# Designing a nanobody against an Nmd3 N-terminal domain

A glycine, the only amino acid without a side chain, lies near the end of a helix in an Nmd3 N-terminal domain-containing protein from Archaeoglobales. That helix, the loop after it and the nearby strands formed the target site for a nanobody. All structures and changes in binding described here came from computation, not experiment.

Target sequence: MKHPCLVQIRDVDYKKLEDVVNRAGRFNVEVSKVKNGVDIYFDDVNDARVFISNVKKIHNFSIKFSTRFAGVRGGRVRVLFVYCLRGQHF

Starting nanobody: QVQLVESGGGLVQVGGSLRLSCVVSGSIFNILRFGWYRQAPGKRREMVADINFFDRTSYAGSVKGRFTISRDNAKKTSYLQMNNVKPEDTGVYYCRLWSARSYWGQGTQVTVSS

The predicted pose of the binder on its target:
């Protein structure tokens, strides 16, 4: 799996979104714009966790972890690890 | 390998216009930010203009209102439109990009003559 981890950034103002995307650029990521944020695909789950640790020190996020089914290969279930970082406005 | 090639430099008269281009070649995944810098003889390299992933721009005070940075993601290219040029705009102009690391071009000379 080329990108085993997705970090979703949701419901943050543009200044925070710009900072988060700049910080993601230190890693091997693919970034996609979505309606209310960005999707950041990491090629390494540990890099994603380092990134999350770094951004939560600076910005207030709620963080939800989940997995998504990503198929079967060689009799093994493959999963996409998903972290949703949602901005805290309230 | 990632390479940045600046073009469009040359001689331009005071008050004239010039458009610089920076074309990125090689295997690069995301271009999160472009910057243009310049260096005159005997001076430090200075930032001129910057454009981020969201097309938000920033300019040095000395070029505000005269220069415009833009980008074309499909062509992996940044542009610097230089209008109403002044003698102090003379120098070597460098393109920079940010991805997993930053990369620099080799520069293109701009000479403003009266």
């Amino acid at each position: 799996m080329k990108h085993p981890c997705l970090v979703q950034i949701r419901d943050v103002d543009y200044k925070k979104l710009e900072d988060v995307v700049n910080r993601a650029g230190r890693f091997n990521v693919e970034v996609s714009k979505v309606k209310n944020g960005v999707d950041i695909y990491f090629d390494d789950v540990n890099d994603a966790r380092v990134f999350i640790s770094n951004v939560k020190k600076i910005h207030n996020f709620s963080i939800k972890f989940s997995t998504r089914f990503a198929g079967v290969r060689g009799g093994r279930v493959r999963v996409l690890f998903v972290y949703c970082l949602r901005g805290q406005h309230f | 390998q990632v390479q940045l090639v600046e073009s469009g430099g040359g001689l331009v008269q005071v008050g004239g216009s010039l458009r610089l281009s920076c074309v990125v070649s090689g295997s690069i995944f995301n271009i999160l930010r472009f910057g243009w810098y310049r260096q005159a003889p005997g001076k430090r390299r200075e930032m001129v203009a910057d454009i981020n992933f969201f097309d938000r721009t920033s300019y040095a005070g000395s070029v505000k209102g005269r220069f415009t940075i833009s980008r074309d993601n499909a062509k992996k290219t940044s542009y610097l439109q230089m209008n109403n040029v002044k003698p102090e705009d003379t120098g070597v102009y460098y393109c920079r990009l940010w991805s997993a690391r930053s990369y620099w071009g080799q520069g293109t000379q701009v000479t403003v003559s009266s």

Residues are numbered sequentially along each chain, not by an antibody convention. Every substitution was made in the nanobody, whose binding loops are CDR1, CDR2 and CDR3. Each variant was compared with the baseline, the best design up to that point.

## N to R at position 52

The first variant changed N to R at position 52 in CDR2. The starting design had no reliable placement on the target, so N52 had no known partners.

The substitution was predicted to diminish binding and was dropped. The variant could not be placed reliably either, leaving no contacts to explain the difference.

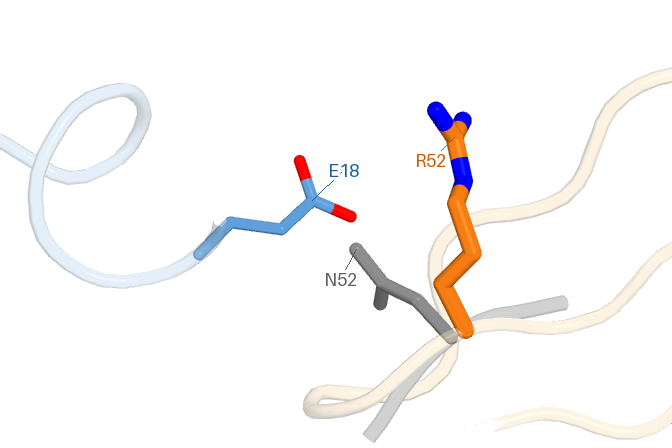
N to R at position 52 near target E18, with the old side chain in gray, the new one in orange and the target in blue. These views use one predicted model apiece and draw its polar contacts as dashes; only those that persist from model to model count as bonds in the text.

## N to T at position 30

Next came N to T at position 30 in CDR1, another residue without assignable contacts.

By the model, this variant was far more likely to bind, and it became the baseline. T30 paired its backbone with that of target V29, packed against E30 and V31, and hydrogen-bonded to E30 and the backbone of V31. Threonine favors an extended backbone and carries both a hydroxyl and a methyl group, which probably suited the start of this target strand.

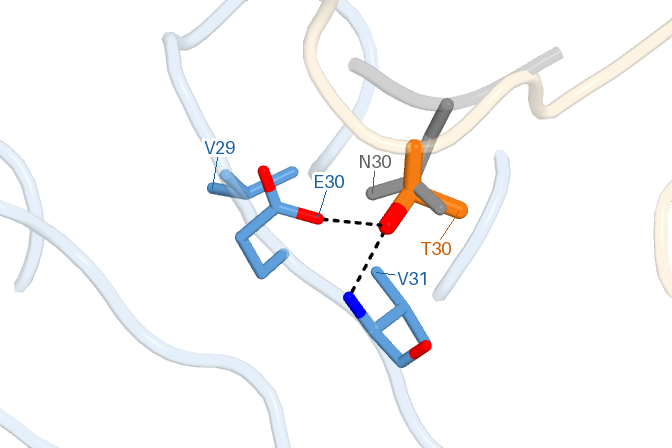
N to T at position 30, with target V29, E30 and V31.

## I to L at position 28 and F to Y at position 53

This variant combined I to L at position 28 in CDR1 with F to Y at position 53 in CDR2. I28 had only grazed target E30, while F53 had rested on V21, V31 and K33.

The pair lowered predicted binding and was not kept. L28 made no lasting contact. Y53 preserved the packing and bonded to the backbone of target V31, but this position's backbone bond to K33 disappeared, as did T30's to E30. Either substitution could have been responsible.

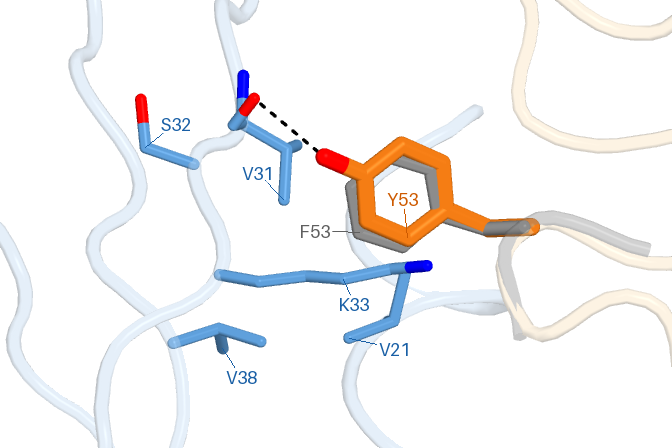
F to Y at position 53, with target V21, V31, S32, K33 and V38.

## F to R at position 29 and L to H at position 32

Two CDR1 residues changed together, F to R at position 29 and L to H at position 32. F29 had lain across target N28, V29 and E30, and L32 against G25 and V31.

Predicted binding was essentially unchanged, so the baseline stood. R29 covered the same three residues, adding a salt bridge to target D43 and a hydrogen bond to the backbone of N28. H32 packed on target A24 and G25 and bonded to the backbone of V21. These polar gains may have merely repaid the cost of shedding water.

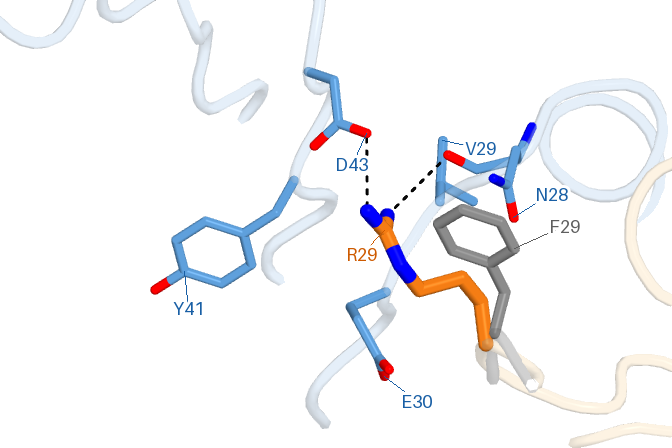
F to R at position 29, with target N28, V29, E30, Y41 and D43.

## L to D at position 32

The next substitution was L to D at position 32, where leucine had contacted target G25 and V31.

The model made this variant much less likely to bind, and it was discarded. No reliable pose remained. A plausible cause was the burial of a negative charge on a nonpolar patch with nothing to balance it.

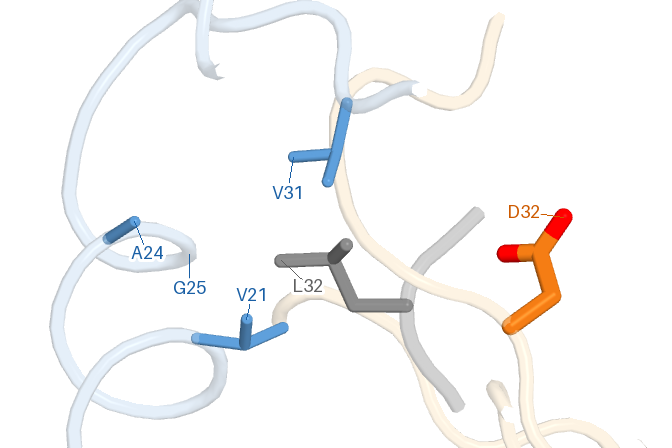
L to D at position 32, with target V21, A24, G25 and V31.

## R to S at position 56

In CDR2, R to S at position 56 replaced an arginine that had packed on target Y14 and E18 and formed a salt bridge with E18.

This was predicted to diminish binding, and arginine stayed. S56 still hydrogen-bonded to E18, but a short, neutral side chain apparently could not replace both the charge pairing and the packing.

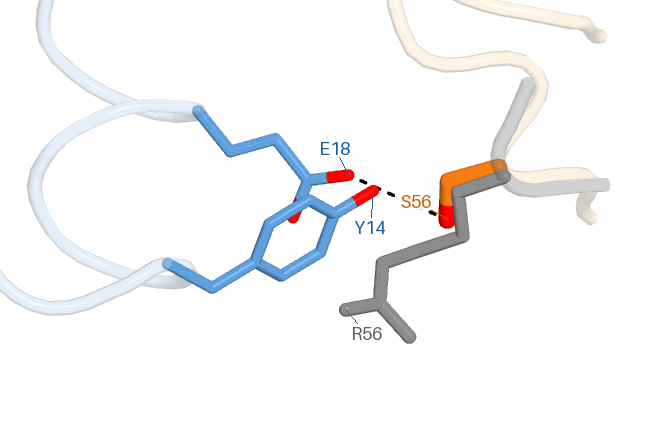
R to S at position 56, with target Y14 and E18.

## L to I at position 32 and A to G at position 100

Here L to I at position 32 accompanied A to G at position 100 in CDR3. L32 had touched target G25 and V31. A100 had packed on N28 and shared a backbone hydrogen bond with G25.

Together they were predicted to boost binding, and both entered the baseline. I32 settled along the helix on target V21, N22 and G25, while G100 made backbone bonds to both G25 and F27. Elsewhere, F54 gained packing on target K33, though T30 and F53 each lost a backbone bond. Glycine's flexibility may have let CDR3 fit the helix end more closely, but neither substitution was tested alone.

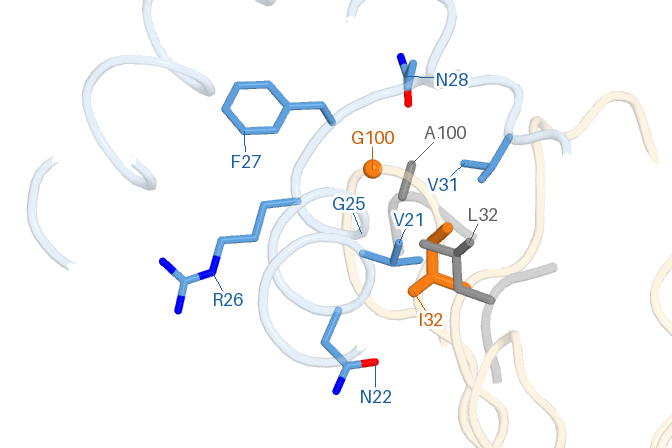
L to I at position 32 and A to G at position 100, with target V21, N22, G25, R26, F27, N28 and V31.

## F to V at position 29

The substitution F to V at position 29 exchanged the ring spanning target N28, V29 and E30 for a small, branched group.

Predicted binding fell sharply, and the baseline was retained. The valine reached only E30, and neighboring T30 lost its backbone pairing with target V29 and its hydrogen bond to E30. The larger side chain had probably helped to hold CDR1 against the strand.

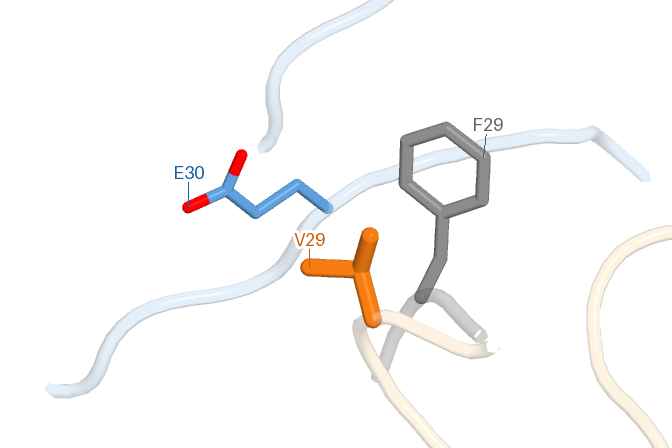
F to V at position 29 beside target E30, with the earlier nanobody overlaid on the variant's pose.

## F to S at position 29 and I to L at position 32

This variant paired F to S at position 29 with I to L at position 32. F29 had covered target N28 through E30, and I32 had met V21, N22 and G25.

It was far less likely to bind, by the model, and was set aside. S29 touched only N28, whereas L32 still packed on target V21, G25 and V31. Since leucine had served in an earlier baseline, the loss of the ring was the likelier cause.

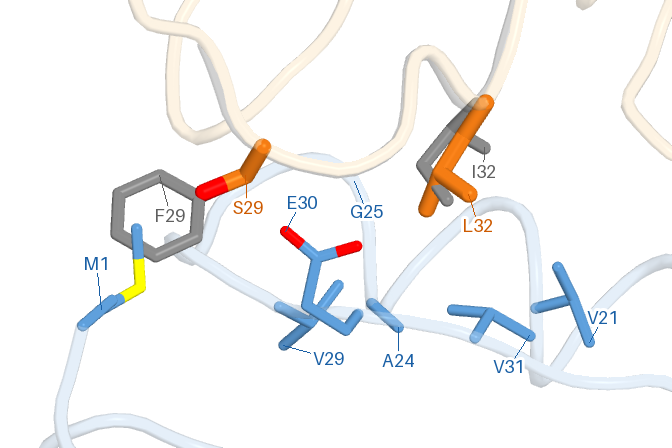
F to S at position 29 and I to L at position 32, with target M1, V21, A24, G25, V29, E30 and V31.

## G to R at position 100

With G to R at position 100, a long, charged residue replaced the glycine whose backbone had bonded to target G25 and F27.

The model predicted weaker binding, so glycine remained. R100 lost both bonds and only brushed target G25 through N28, while F29, F54 and R56 each gave up some packing. The helix end seemed to favor a close backbone approach that a bulky residue hindered.

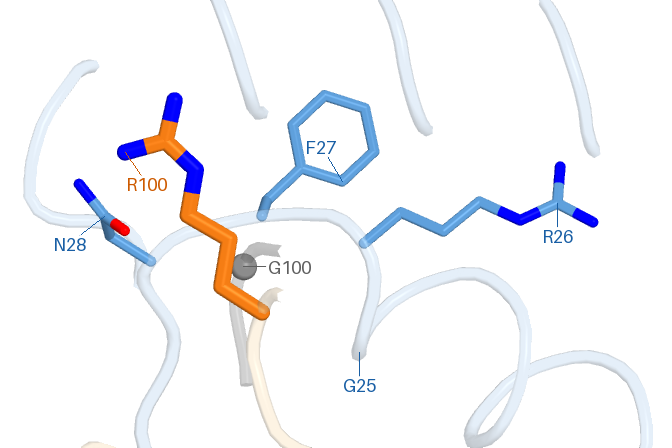
G to R at position 100, with target G25, R26, F27 and N28.

## S to H at position 99

One residue earlier in CDR3, S to H at position 99 altered a serine in light contact with target G25, F27 and N28.

A large drop in predicted binding ruled this variant out. H99 bonded to the backbone of G25 and packed on N28, and new hydrogen bonds appeared elsewhere. However, T30 lost its hydrogen bond and packing with target E30, and I32 left N22. The ring may have shifted CDR1, costing more than the new bonds returned.

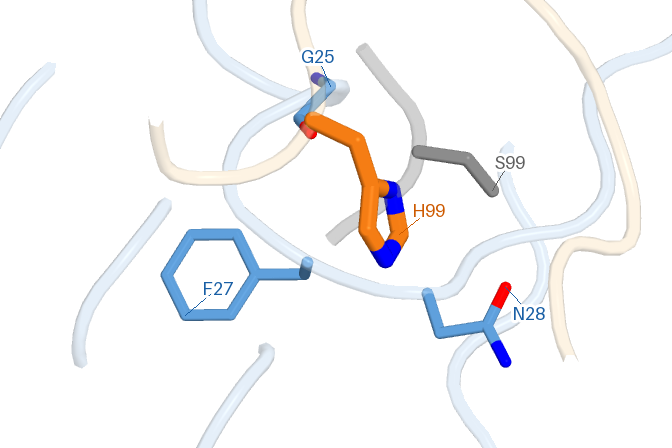
S to H at position 99, with target G25, F27 and N28.

## F to I at position 29 and F to N at position 54

Two rings were replaced, F to I at position 29 and F to N at position 54. F29 had contacted target N28 through E30. F54, in CDR2, had nestled among Y14, L17, E18, V21, K33 and V38.

The combination was predicted to diminish binding greatly and was rejected. The nanobody no longer had a dependable pose. Asparagine was probably too small and polar for the largely hydrophobic pocket, but isoleucine, branched like the valine tried earlier, could also have accounted for the loss.

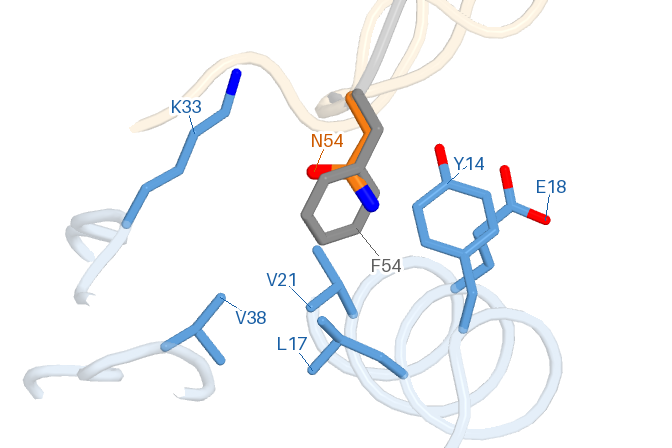
F to N at position 54, with the variant overlaid on the earlier pose among target Y14, L17, E18, V21, K33 and V38.

## T to K at position 30 and R to V at position 56

The next pair was T to K at position 30 and R to V at position 56. T30 had bonded along target V29 through V31, and R56 had formed the salt bridge with E18.

Binding became much less likely in the model, and neither was adopted. K30 merely skimmed the strand despite the negative charge of target E30, and V56 packed only on Y14. Two sets of polar contacts vanished at once, and their costs could not be separated.

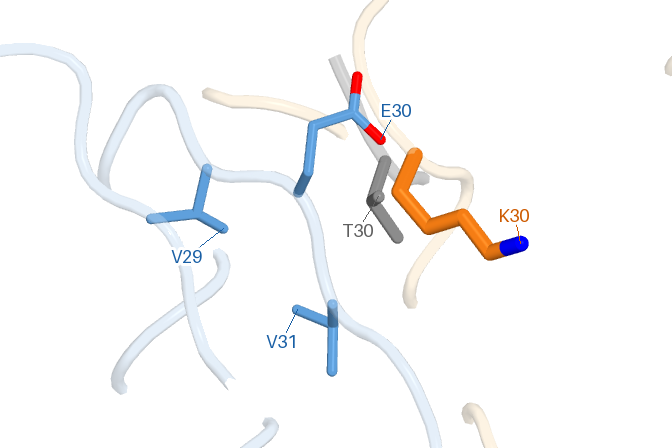
T to K at position 30, with target V29, E30 and V31.

## F to A at position 29 and R to P at position 33

Within CDR1, F to A at position 29 was joined by R to P at position 33. F29 had packed on target N28 through E30, while R33 had made only glancing contact with N22.

Predicted binding dropped steeply, leaving the baseline in place. No trustworthy pose emerged. Alanine lacked the ring's reach, and proline, which restricts the backbone and cannot donate a hydrogen bond, may also have distorted the loop.

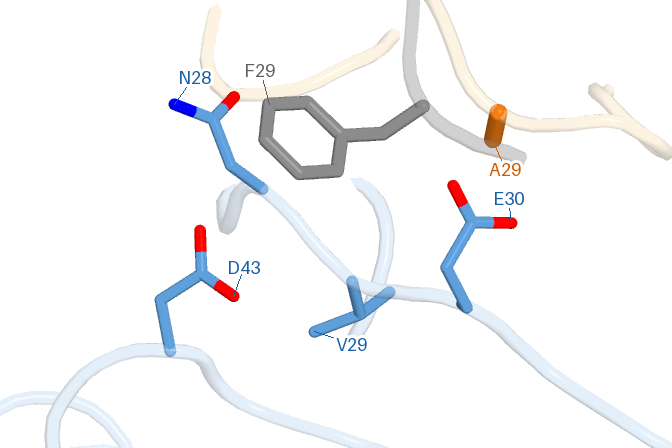
F to A at position 29, with the variant overlaid on the earlier pose beside target N28, V29, E30 and D43.

## F to Y at position 29 and W to L at position 98

This variant carried F to Y at position 29 and W to L at position 98 in CDR3. F29 had lain on target N28 through E30, and W98 had scarcely reached G25.

The design was more likely to bind, by the model, and became the baseline. Y29 kept the ring's packing and added a hydrogen bond to target D43, while L98 packed on G25. T30 regained its backbone bond to target E30, and R33 bonded to N22 as I32 lost contact with it. The added hydroxyl, a closer fit by leucine or both could explain the gain.

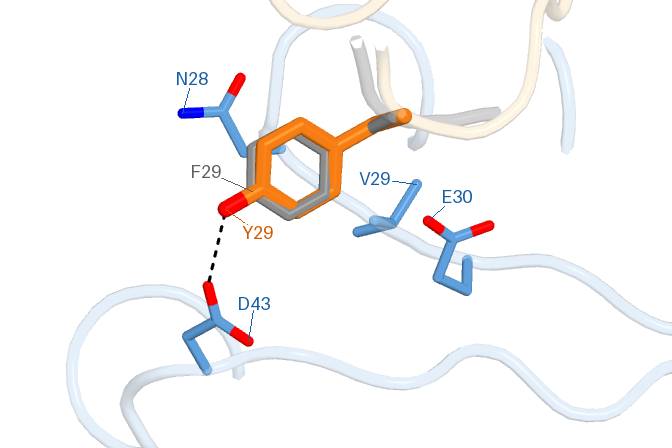
F to Y at position 29, with target N28, V29, E30 and D43.

## F to Y at position 53

The substitution F to Y at position 53 was tried on its own, at the ring resting on target V21, V31 and K33.

It left predicted binding about the same and was not carried forward. Y53 kept its packing and bonded to the backbone of V31, but T30's backbone bond to target E30 and R33's bond to N22 were lost, suggesting an even trade. This hinted that position 28 had caused the earlier pair's decline, although the baselines differed.

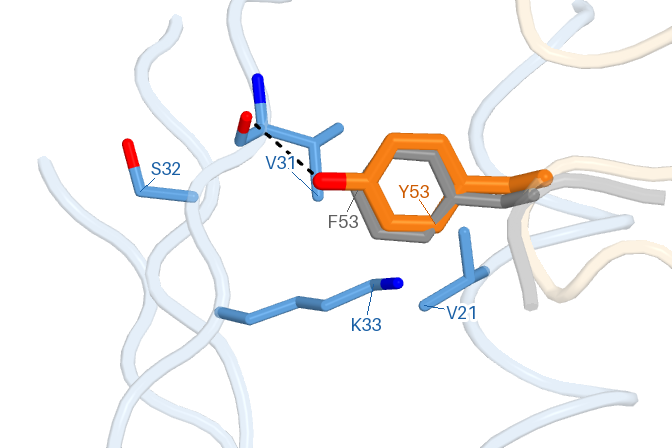
F to Y at position 53, with target V21, V31, S32 and K33.

## The resulting design

The best design carried Y29, T30, I32, L98 and G100. It had a confidently modelled interface and was predicted to be far more likely to bind than the starting nanobody.

Final nanobody: QVQLVESGGGLVQVGGSLRLSCVVSGSIYTIIRFGWYRQAPGKRREMVADINFFDRTSYAGSVKGRFTISRDNAKKTSYLQMNNVKPEDTGVYYCRLLSGRSYWGQGTQVTVSS

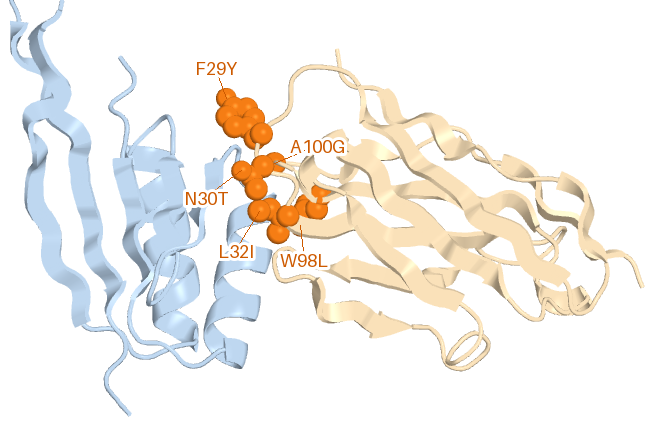
The final complex, with the target in pale blue, the nanobody in pale orange and the substituted side chains as orange spheres.

## What this target wants from a binder

Along target N28 through V31, the predictions favored threonine at nanobody position 30 for hydrogen bonding, beside a long side chain at 29. Tyrosine there provided both packing and a bond to target D43.

Between the helix and the strands, the favored designs placed aromatic rings at nanobody positions 53 and 54, with arginine at 56 opposite target E18. Around target G25, they used aliphatic residues at 32 and 98 and small ones at 99 and 100, allowing backbone to meet backbone.

The predictions argued against short side chains at nanobody position 29, a negative charge at 32, loss of the arginine at 56, and bulk at 99 or 100. They also gave little reward for new hydrogen bonds that displaced existing ones.